# Antibody variants against a crocus mannose-specific lectin

The surface this antibody Fv covers is a patch of β-strands and neighbouring loops on the bulb-type lectin domain of mannose-specific lectin 3 from Crocus vernus. All structures and binding outcomes here are computed, and none has been measured.

Target: NNVLLTGDVIHTDNQLSYESAAFVMQGDCNLVLYNEAGGFQSNTHGRGVDCTLRLNNRGQLEIHSANSNTPVWVYPRSVNTVRGNYAATLGPDQHVTIYGPAIWSTPAAA

Starting Fv: VH: QVQLVQSGAEVKKPGASVKVSCKGSGYTFSKYLIHWVRQAPGQRLEWIGEILVHLGLVRYNQKFKGRVTLTVDISASTAYMELSSLRSEDTAVYYCARQGRRTSALDIWGQGTLVTVSS VL: DVVMTQSPLSLPVTPGEPASISCRSSQSVADEDGYLTLNWYLQKPGQSPQLLIYGASNRFSGVPDRFSGSGSGTDFTLKISRVEAEDVGVYYCMQELEVPWTFGQGTKVEIK

The two are predicted to dock like this:
């Protein structure tokens, strides 16, 4: 799976994947992009326990520790986005890109 | 008890390869990263790379990229480091170490494996 | 690469006296929120390194309270309030901000 939608959760030790690239919510609470380029890391290692990755309704990634009521990391830190549904996608370019907000969806059944 | 036990000392000729094993016990091997670090005689510690065990994902010190391969066998709770095209300056003690999940630091170290490269 | 520079490189001490080891990084090892990615290790003679301090100031389990770490930005200090005979060995600082992870040169602490 290569897409994280607003409200989705990537649990500890799980990842987004696309071919050889992976965006991993590691057990040490570091968020690491493994790719063939420069990679990425959040540098949150050691800052929490059983950390999870989420995408909020402003298009920000959040890392949450099981022992805290507030995220240990929010990125980007400051945004001027509208409330909506966003998607963080790991694609063929081996980068994670956040798109949104959703402008239109096919109609729900009946 | 939590421990990492490495394979025994190796003597190699220049141009050969060496594969060092690192067996973990006393903990869930797949939940941790394993790092490899070496120490040439009288020199500082030098980081070689790391492997995220459960996915087999690696990051390498660029100094060694192309000559080093890190792998794991999860069913055997064993990590491996293979270093090819050996040179005399590769003579060192090679350590494996576990990265702690809470500390995010190298909290358990193997006993070290001396690799000697000589003709 | 982030270069870690320790001083002094050799530190002879009298048992019972304090010791202080400095570590300087070529760039900040703090993340945007000020969390520090600097660790200290001790390698006793003939042994593997062992973790002493993680995150600049947190003592690892089983490490005596005579060891303390401090610092911020690029300048870090490991202090031993009263050196004991079992504290001899080489002390290394290490950064985990940027791959490759790098160690300082080491500070050899020995009894004079």
């Amino acid at each position: 799976n290569n897409v994280l939608l607003t409200g989705d959760v990537i649990h500890t030790d799980n990842q987004l994947s696309y071919e050889s690239a992976a965006f991993v919510m590691q057990g040490d609470c570091n968020l690491v992009l493994y790719n063939e380029a420069g990679g990425f890391q959040s540098n949150t290692h050691g800052r929490g326990v059983d950390c999870t990755l989420r995408l909020n309704n402003r298009g920000q990634l959040e890392i949450h520790s099981a022992n805290s009521n507030t995220p240990v990391w929010v990125y980007p830190r400051s945004v001027n986005t509208v409330r909506g549904n966003y998607a963080a996608t790991l694609g063929p370019d081996q980068h994670v890109t956040i798109y949104g907000p959703a402008i239109w969806s096919t109609p729900a059944a009946a | 008890q939590v421990q990492l036990v490495q394979s025994g000392a190796e003597v190699k000729k220049p141009g050969a390869s060496v594969k060092v094993s690192c067996k973990g016990s006393g903990y869930t091997f797949s939940k941790y990263l394993i790092h490899w670090v070496r120490q040439a005689p009288g020199q500082r510690l030098e980081w070689i790379g790391e492997i995220l065990v459960h996915l087999g994902l690696v990051r390498y010190n660029q100094k060694f990229k192309g000559r080093v391969t890190l792998t794991v066998d999860i069913s055997a709770s064993t990590a491996y480091m293979e270093l090819s095209s050996l040179r005399s300056e590769d003579t060192a003690v090679y350590y494996c170490a576990r990265q702690g999940r809470r500390t995010s630091a190298l909290d358990i170290w193997g006993q070290g494996t001396l690799v000697t490269v000589s003709s | 690469d982030v270069v870690m520079t320790q001083s002094p490189l050799s530190l002879p001490v009298t048992p019972g006296e304090p010791a202080s080891i400095s570590c300087r990084s070529s760039q900040s090892v703090a993340d945007e929120d000020g969390y520090l990615t600097l660790n200290w290790y001790l390698q006793k003679p003939g042994q593997s390194p062992q973790l002493l301090i993680y995150g600049a100031s947190n003592r690892f389990s089983g490490v005596p309270d005579r060891f303390s770490g401090s610092g911020s930005g690029t300048d870090f200090t490991l202090k031993i309030s009263r050196v004991e005979a079992e504290d001899v060995g080489v002390y290394y600082c290490m950064q985990e901000l940027e791959v490759p992870w790098t160690f300082g040169q080491g500070t050899k602490v020995e009894i004079k």

Numbering is sequential along each chain. Antibody residues are marked heavy or light, and all others belong to the target.

At the start, heavy Leu52, Leu55 and Leu57 in CDR-H2 cover the strands around target Val24 and Tyr34. CDR-H3 reaches the acidic Asp13 and Asp28. CDR-L3 lies along the loop carrying Asn43 and His45, while acidic side chains in CDR-L1 pair with Arg47 and Arg77. Each variant is built on the best design so far and compared with it.

## Variant 1: heavy Arg101Asn + light Leu97Asn

Heavy Arg101 forms a salt bridge with Asp13 and rests against Gly27, while light Leu97 leans on Asn43. The pair of mutations is predicted to improve binding slightly and is carried forward.

Heavy Asn101 trades the salt bridge for a hydrogen bond to the Asp28 backbone, and heavy Arg102 now reaches Val49. Light Asn97 keeps a backbone bond to Gln41 but loses the Asn43 packing. Gains and losses may nearly cancel.

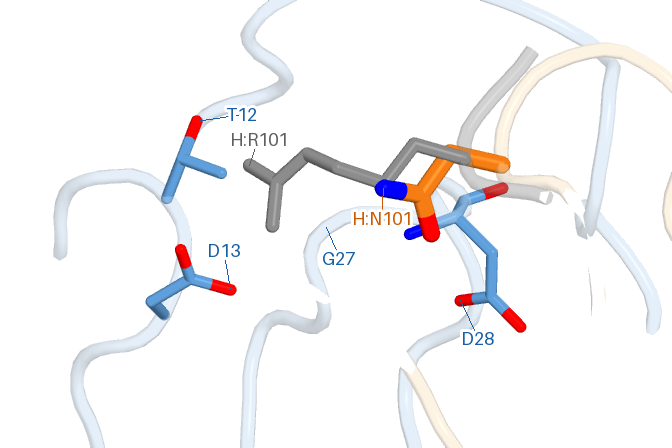
Heavy Arg101Asn near Asp13, Gly27 and Asp28, with the old side chain gray, the new one orange and target residues blue. Each close-up shows one of several predicted models, with close polar atoms joined by dashes; the discussion ignores those that don't recur across predictions.

## Variant 2: heavy Asn101Arg + heavy Ser104Gly + light Glu32Ser

Heavy Asn101 bonds to the Asp28 backbone, heavy Ser104 touches His45, and light Glu32 pairs with Arg77. This variant underperforms in silico.

The Asp13 salt bridge returns, but the glycine and serine hardly reach the target. Losing the charge pair with Arg77 is a plausible cost.

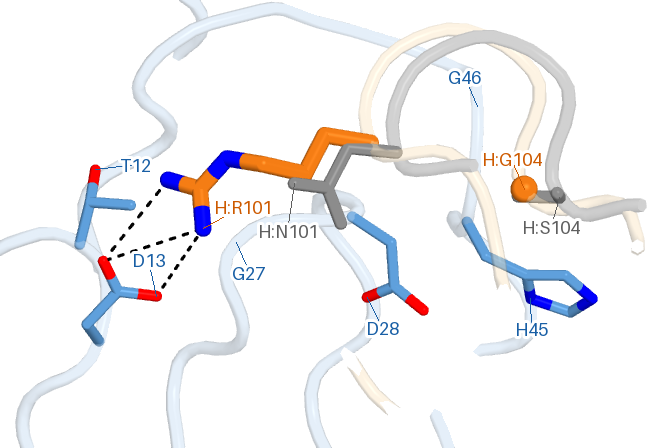
Heavy Asn101Arg + Ser104Gly beside target Asp13, Asp28 and His45.

## Variant 3: heavy Asn101Arg + heavy Arg102Tyr + light Glu96Asp

Heavy Asn101 sits against Gly27 and Asp28, heavy Arg102 meets Val49, and the light Glu96 backbone bonds to His45. The combination probably underperforms in silico and is set aside.

Heavy Arg101 regains Asp13 and light Asp96 keeps the backbone bond, but heavy Tyr102 only grazes Gly46. The missing Val49 contact may matter.

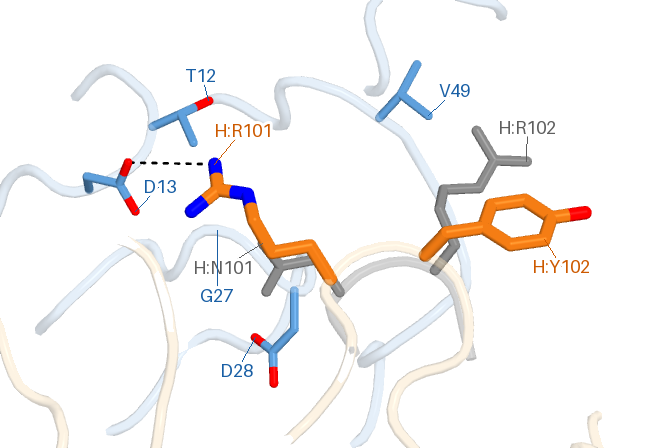
Heavy Asn101Arg + Arg102Tyr with target Asp13, Asp28 and Val49.

## Variant 4: heavy Asn101Leu + light Glu32Trp

Hydrophobic residues replace two polar ones, the partners of the Asp28 backbone and of Arg77. The change is predicted to impair binding.

Heavy Leu101 still touches Gly27 and Asp28, without the hydrogen bond. Light Trp32 spreads over Val72, Trp73 and Arg77, but the position's salt bridge is gone, as is that between light Asp33 and Arg47. The added packing apparently cannot repay these polar losses.

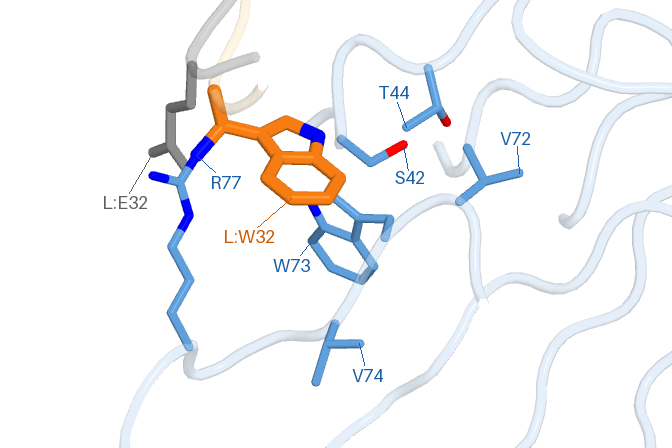
Light Glu32Trp among Val72, Trp73 and Arg77.

## Variant 5: heavy Val58Ile + heavy Gln99Arg + light Tyr35Asp

Heavy Val58 skims Tyr34, heavy Gln99 hydrogen-bonds to Asp28, and light Tyr35 lies against Arg47. In silico, the variant underperforms.

That happens despite new salt bridges from heavy Arg99 to Asp28 and light Asp35 to Arg47, with heavy Ile58 remaining peripheral. Charges must shed water to pair in an interface, and an aromatic ring may suit Arg47 better.

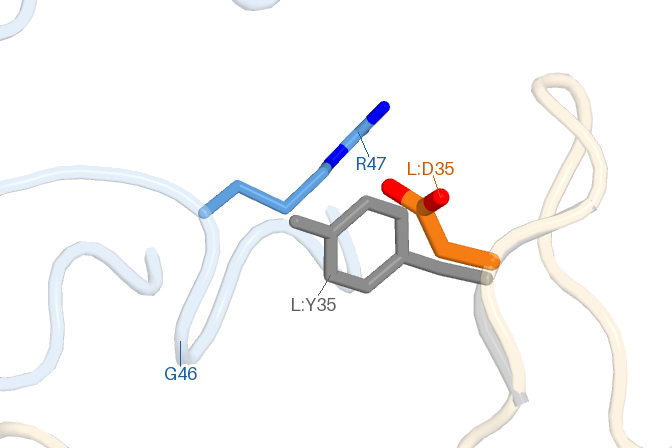
Light Tyr35Asp next to Gly46 and Arg47.

## Variant 6: heavy Leu52Asp + heavy Arg102Trp + light Asp33Tyr

Heavy Leu52 nestles among Val24, Gln26 and Tyr34, heavy Arg102 touches Val49, and light Asp33 bridges Arg47 and Arg77. These mutations are predicted to impair binding severely.

No reliable pose emerges, so new contacts cannot be read. Placing a charge on a largely hydrophobic patch and removing an acid from between two arginines are both reasonable suspects.

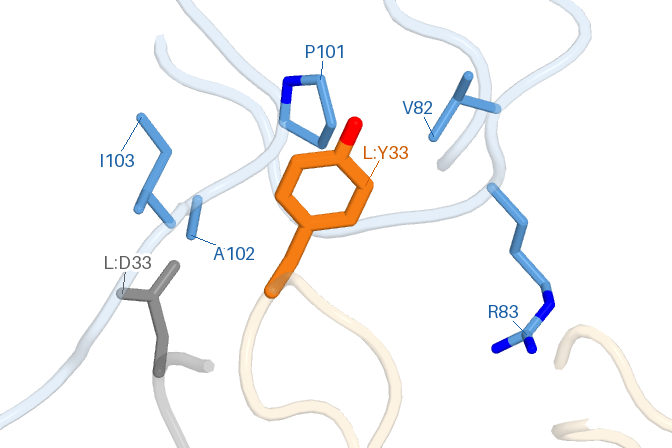
Light Asp33Tyr with Val82, Arg83 and Ile103, the old binder laid onto the new pose.

## Variant 7: heavy Leu52Trp + heavy His54Asn + heavy Arg59Asn

In CDR-H2, heavy Leu52 covers the Val24 patch, heavy His54 bonds to the Asp13 backbone, and heavy Arg59 contacts Tyr34 and Gln41. The result underperforms in silico by a wide margin.

Again the Fv cannot be placed with confidence. Tryptophan may be too bulky here, though either asparagine could also contribute.

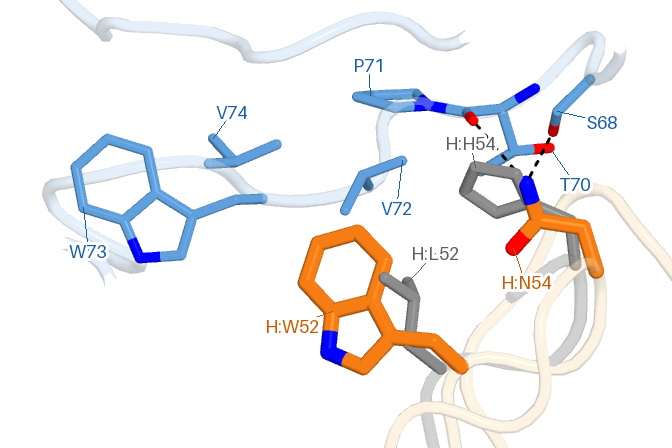
Heavy Leu52Trp + His54Asn with target Pro71, Val72 and Trp73, the old binder superposed on the new pose.

## Variant 8: heavy Asn101Arg + light Glu96Ala

Heavy Asn101 holds the Asp28 backbone, and light Glu96 binds His45 through its own main chain. Predicted binding is essentially unchanged, and neither mutation is kept.

Light Ala96 preserves that bond, which needs no particular side chain. Heavy Arg101 returns to Asp13, in what may be a roughly even trade.

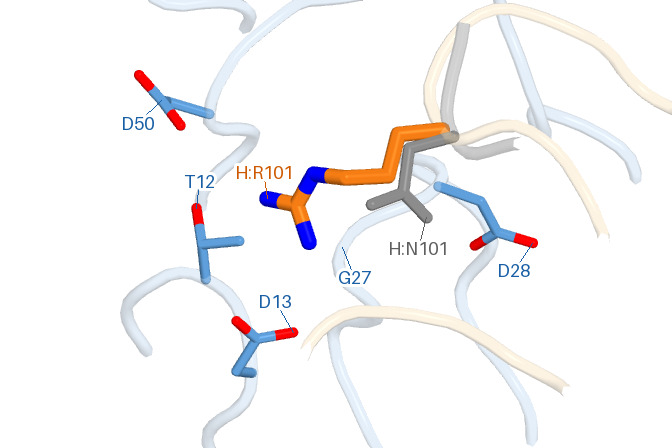
Heavy Asn101Arg with Asp13, Gly27 and Asp28.

## Variant 9: heavy Asn101His + light Tyr35Glu

Heavy Asn101 contacts Gly27 and Asp28, and the light Tyr35 ring flanks Arg47. Replacing them is predicted to impair binding greatly.

Heavy His101 lacks the backbone hydrogen bond, and light Glu35 touches Arg47 without forming a salt bridge. This fits a preference for the ring, although the contacts hardly explain so large a drop.

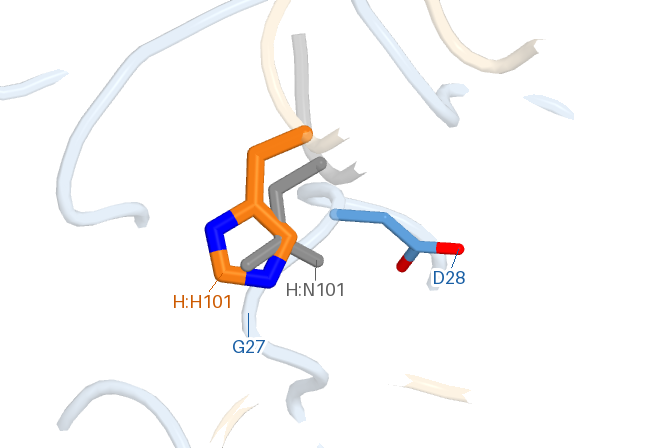
Heavy Asn101His beside Gly27 and Asp28.

## Variant 10: heavy Val58Pro + heavy Asn101Arg

Heavy Val58 only brushes Tyr34, while heavy Asn101 bonds to Asp28. This pairing underperforms in silico.

The proline stays marginal and the arginine finds Asp13. Elsewhere, heavy Arg102 leaves Val49 and light Glu32 loses its Arg77 salt bridge, so the cost may be indirect.

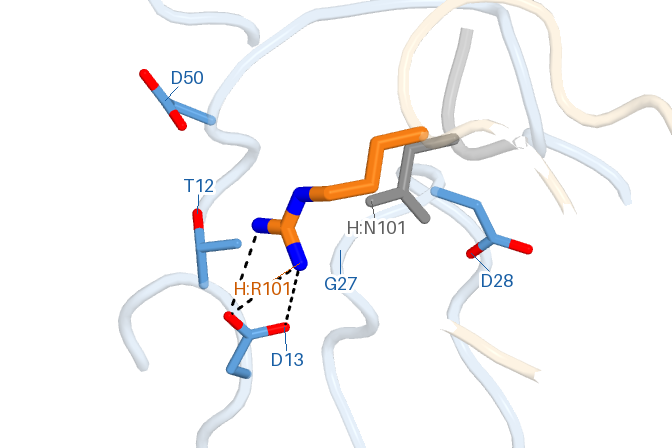
Heavy Asn101Arg amid Asp13, Asp28 and Asp50.

## Variant 11: heavy Asn101Arg + heavy Ser104Gly + light Thr37Tyr

Heavy Asn101 lies on Gly27 and Asp28, and heavy Ser104 on His45, which light Thr37 scarcely reaches. The variant outperforms in silico and becomes the best design so far.

Light Tyr37 fits against Asn43 and His45 and hydrogen-bonds to both backbones, while heavy Arg101 pairs with Asp13. Variant 2 shares both heavy mutations, which points toward the tyrosine, but it also alters light Glu32, so the comparison is imperfect. Heavy Gly104 may make room for the ring.

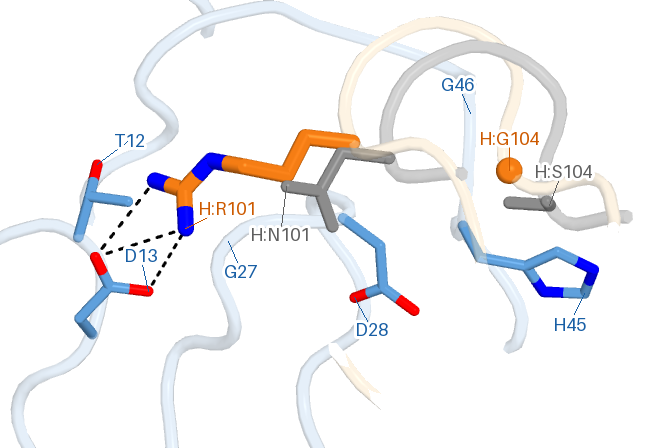
Heavy Asn101Arg + Ser104Gly near target Asp13, His45 and Gly46.

## Variant 12: heavy Thr103His + light Tyr35Gln

Heavy Thr103 makes glancing contact with Gly46, and light Tyr35 rests on Arg47. The mutations are predicted to impair binding.

Both new residues keep similar contacts, while heavy Arg59 slips off Tyr34. Every replacement of light Tyr35 accompanies a decline, suggesting that its flat ring suits arginine better than a polar or acidic group does.

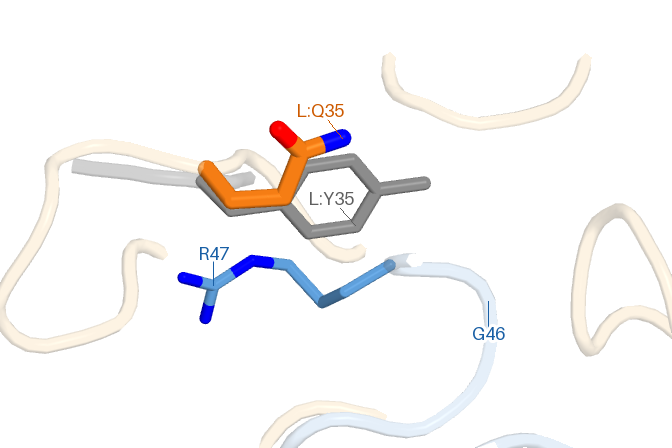
Light Tyr35Gln alongside Gly46 and Arg47.

## Variant 13: heavy Val58Pro + light Glu96Asp + light Asn97Leu

Heavy Val58 sits at the edge of Tyr34, light Glu96 now hydrogen-bonds to His45, and light Asn97 to Asn43. The variant ties in silico and is not adopted.

Light Asp96 still engages His45, light Leu97 swaps a side-chain hydrogen bond for packing on Asn43, and the proline adds no real contact. These positions seem fairly tolerant in this background.

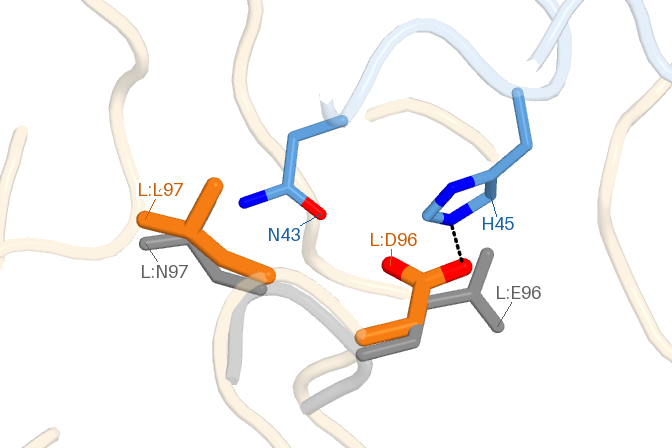
Light Glu96Asp + Asn97Leu with target Asn43 and His45.

## Variant 14: heavy Arg102Tyr + light Asp31Ser

Heavy Arg102 by now only skirts Gly46, Val49 and Asn67, while light Asp31 forms a salt bridge with Arg47. Together the mutations are predicted to improve binding, and both are kept.

Heavy Tyr102 settles on Val49 and light Ser31 hydrogen-bonds to Arg47, although light Asp33 loses its bridge to Arg77. The same tyrosine misses Val49 in variant 3, so any benefit from it probably depends on its surroundings.

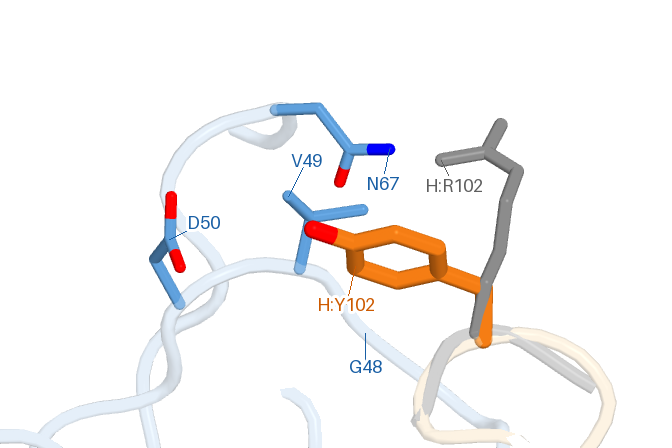
Heavy Arg102Tyr near Val49, Asp50 and Asn67.

## The resulting design and what the target wants

Variant 14 is the overall best and far outperforms the start in silico. It carries heavy Arg102Tyr + Ser104Gly and light Asp31Ser + Thr37Tyr + Leu97Asn, with heavy Arg101 restored.

Final Fv: VH: QVQLVQSGAEVKKPGASVKVSCKGSGYTFSKYLIHWVRQAPGQRLEWIGEILVHLGLVRYNQKFKGRVTLTVDISASTAYMELSSLRSEDTAVYYCARQGRYTGALDIWGQGTLVTVSS VL: DVVMTQSPLSLPVTPGEPASISCRSSQSVASEDGYLYLNWYLQKPGQSPQLLIYGASNRFSGVPDRFSGSGSGTDFTLKISRVEAEDVGVYYCMQENEVPWTFGQGTKVEIK

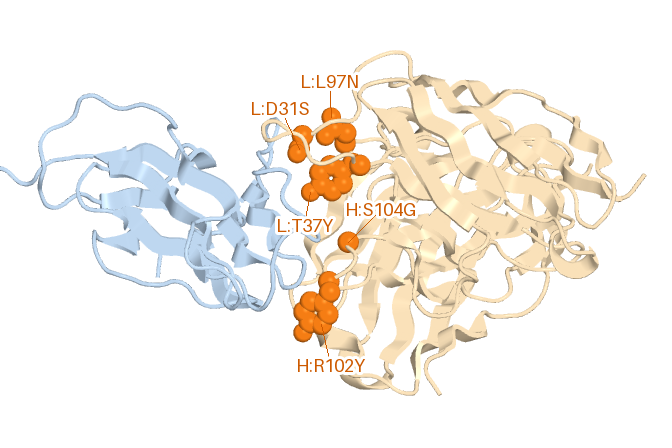
The whole complex, with the target pale blue, the binder pale orange and side chains that differ from the start as orange spheres.

On the heavy chain, the predictions favor keeping the leucines at 52, 55 and 57 over target Val24 and Tyr34, flanked by heavy His54 and Arg59. The target's acids take hydrogen-bond donors, with heavy Gln99 at Asp28 and heavy Arg101 at Asp13, though asparagine also serves at heavy 101. Tyrosine fits heavy 102 when it can reach Val49.

On the light chain, they favor tyrosines at 35 and 37 against the loop from target Asn43 to Arg47, with glycine nearby at heavy 104. Acids at light 32 and 33 meet Arg77 and Arg47, serine suffices at light 31, and light 96 and 97 allow some variety.

The predictions argue against charge or great bulk at heavy 52, replacing the ring at light 35, and removing the acids at light 32 and 33. Each of these is an inference from combined mutations, and an extra salt bridge alone is no guarantee of better predicted binding.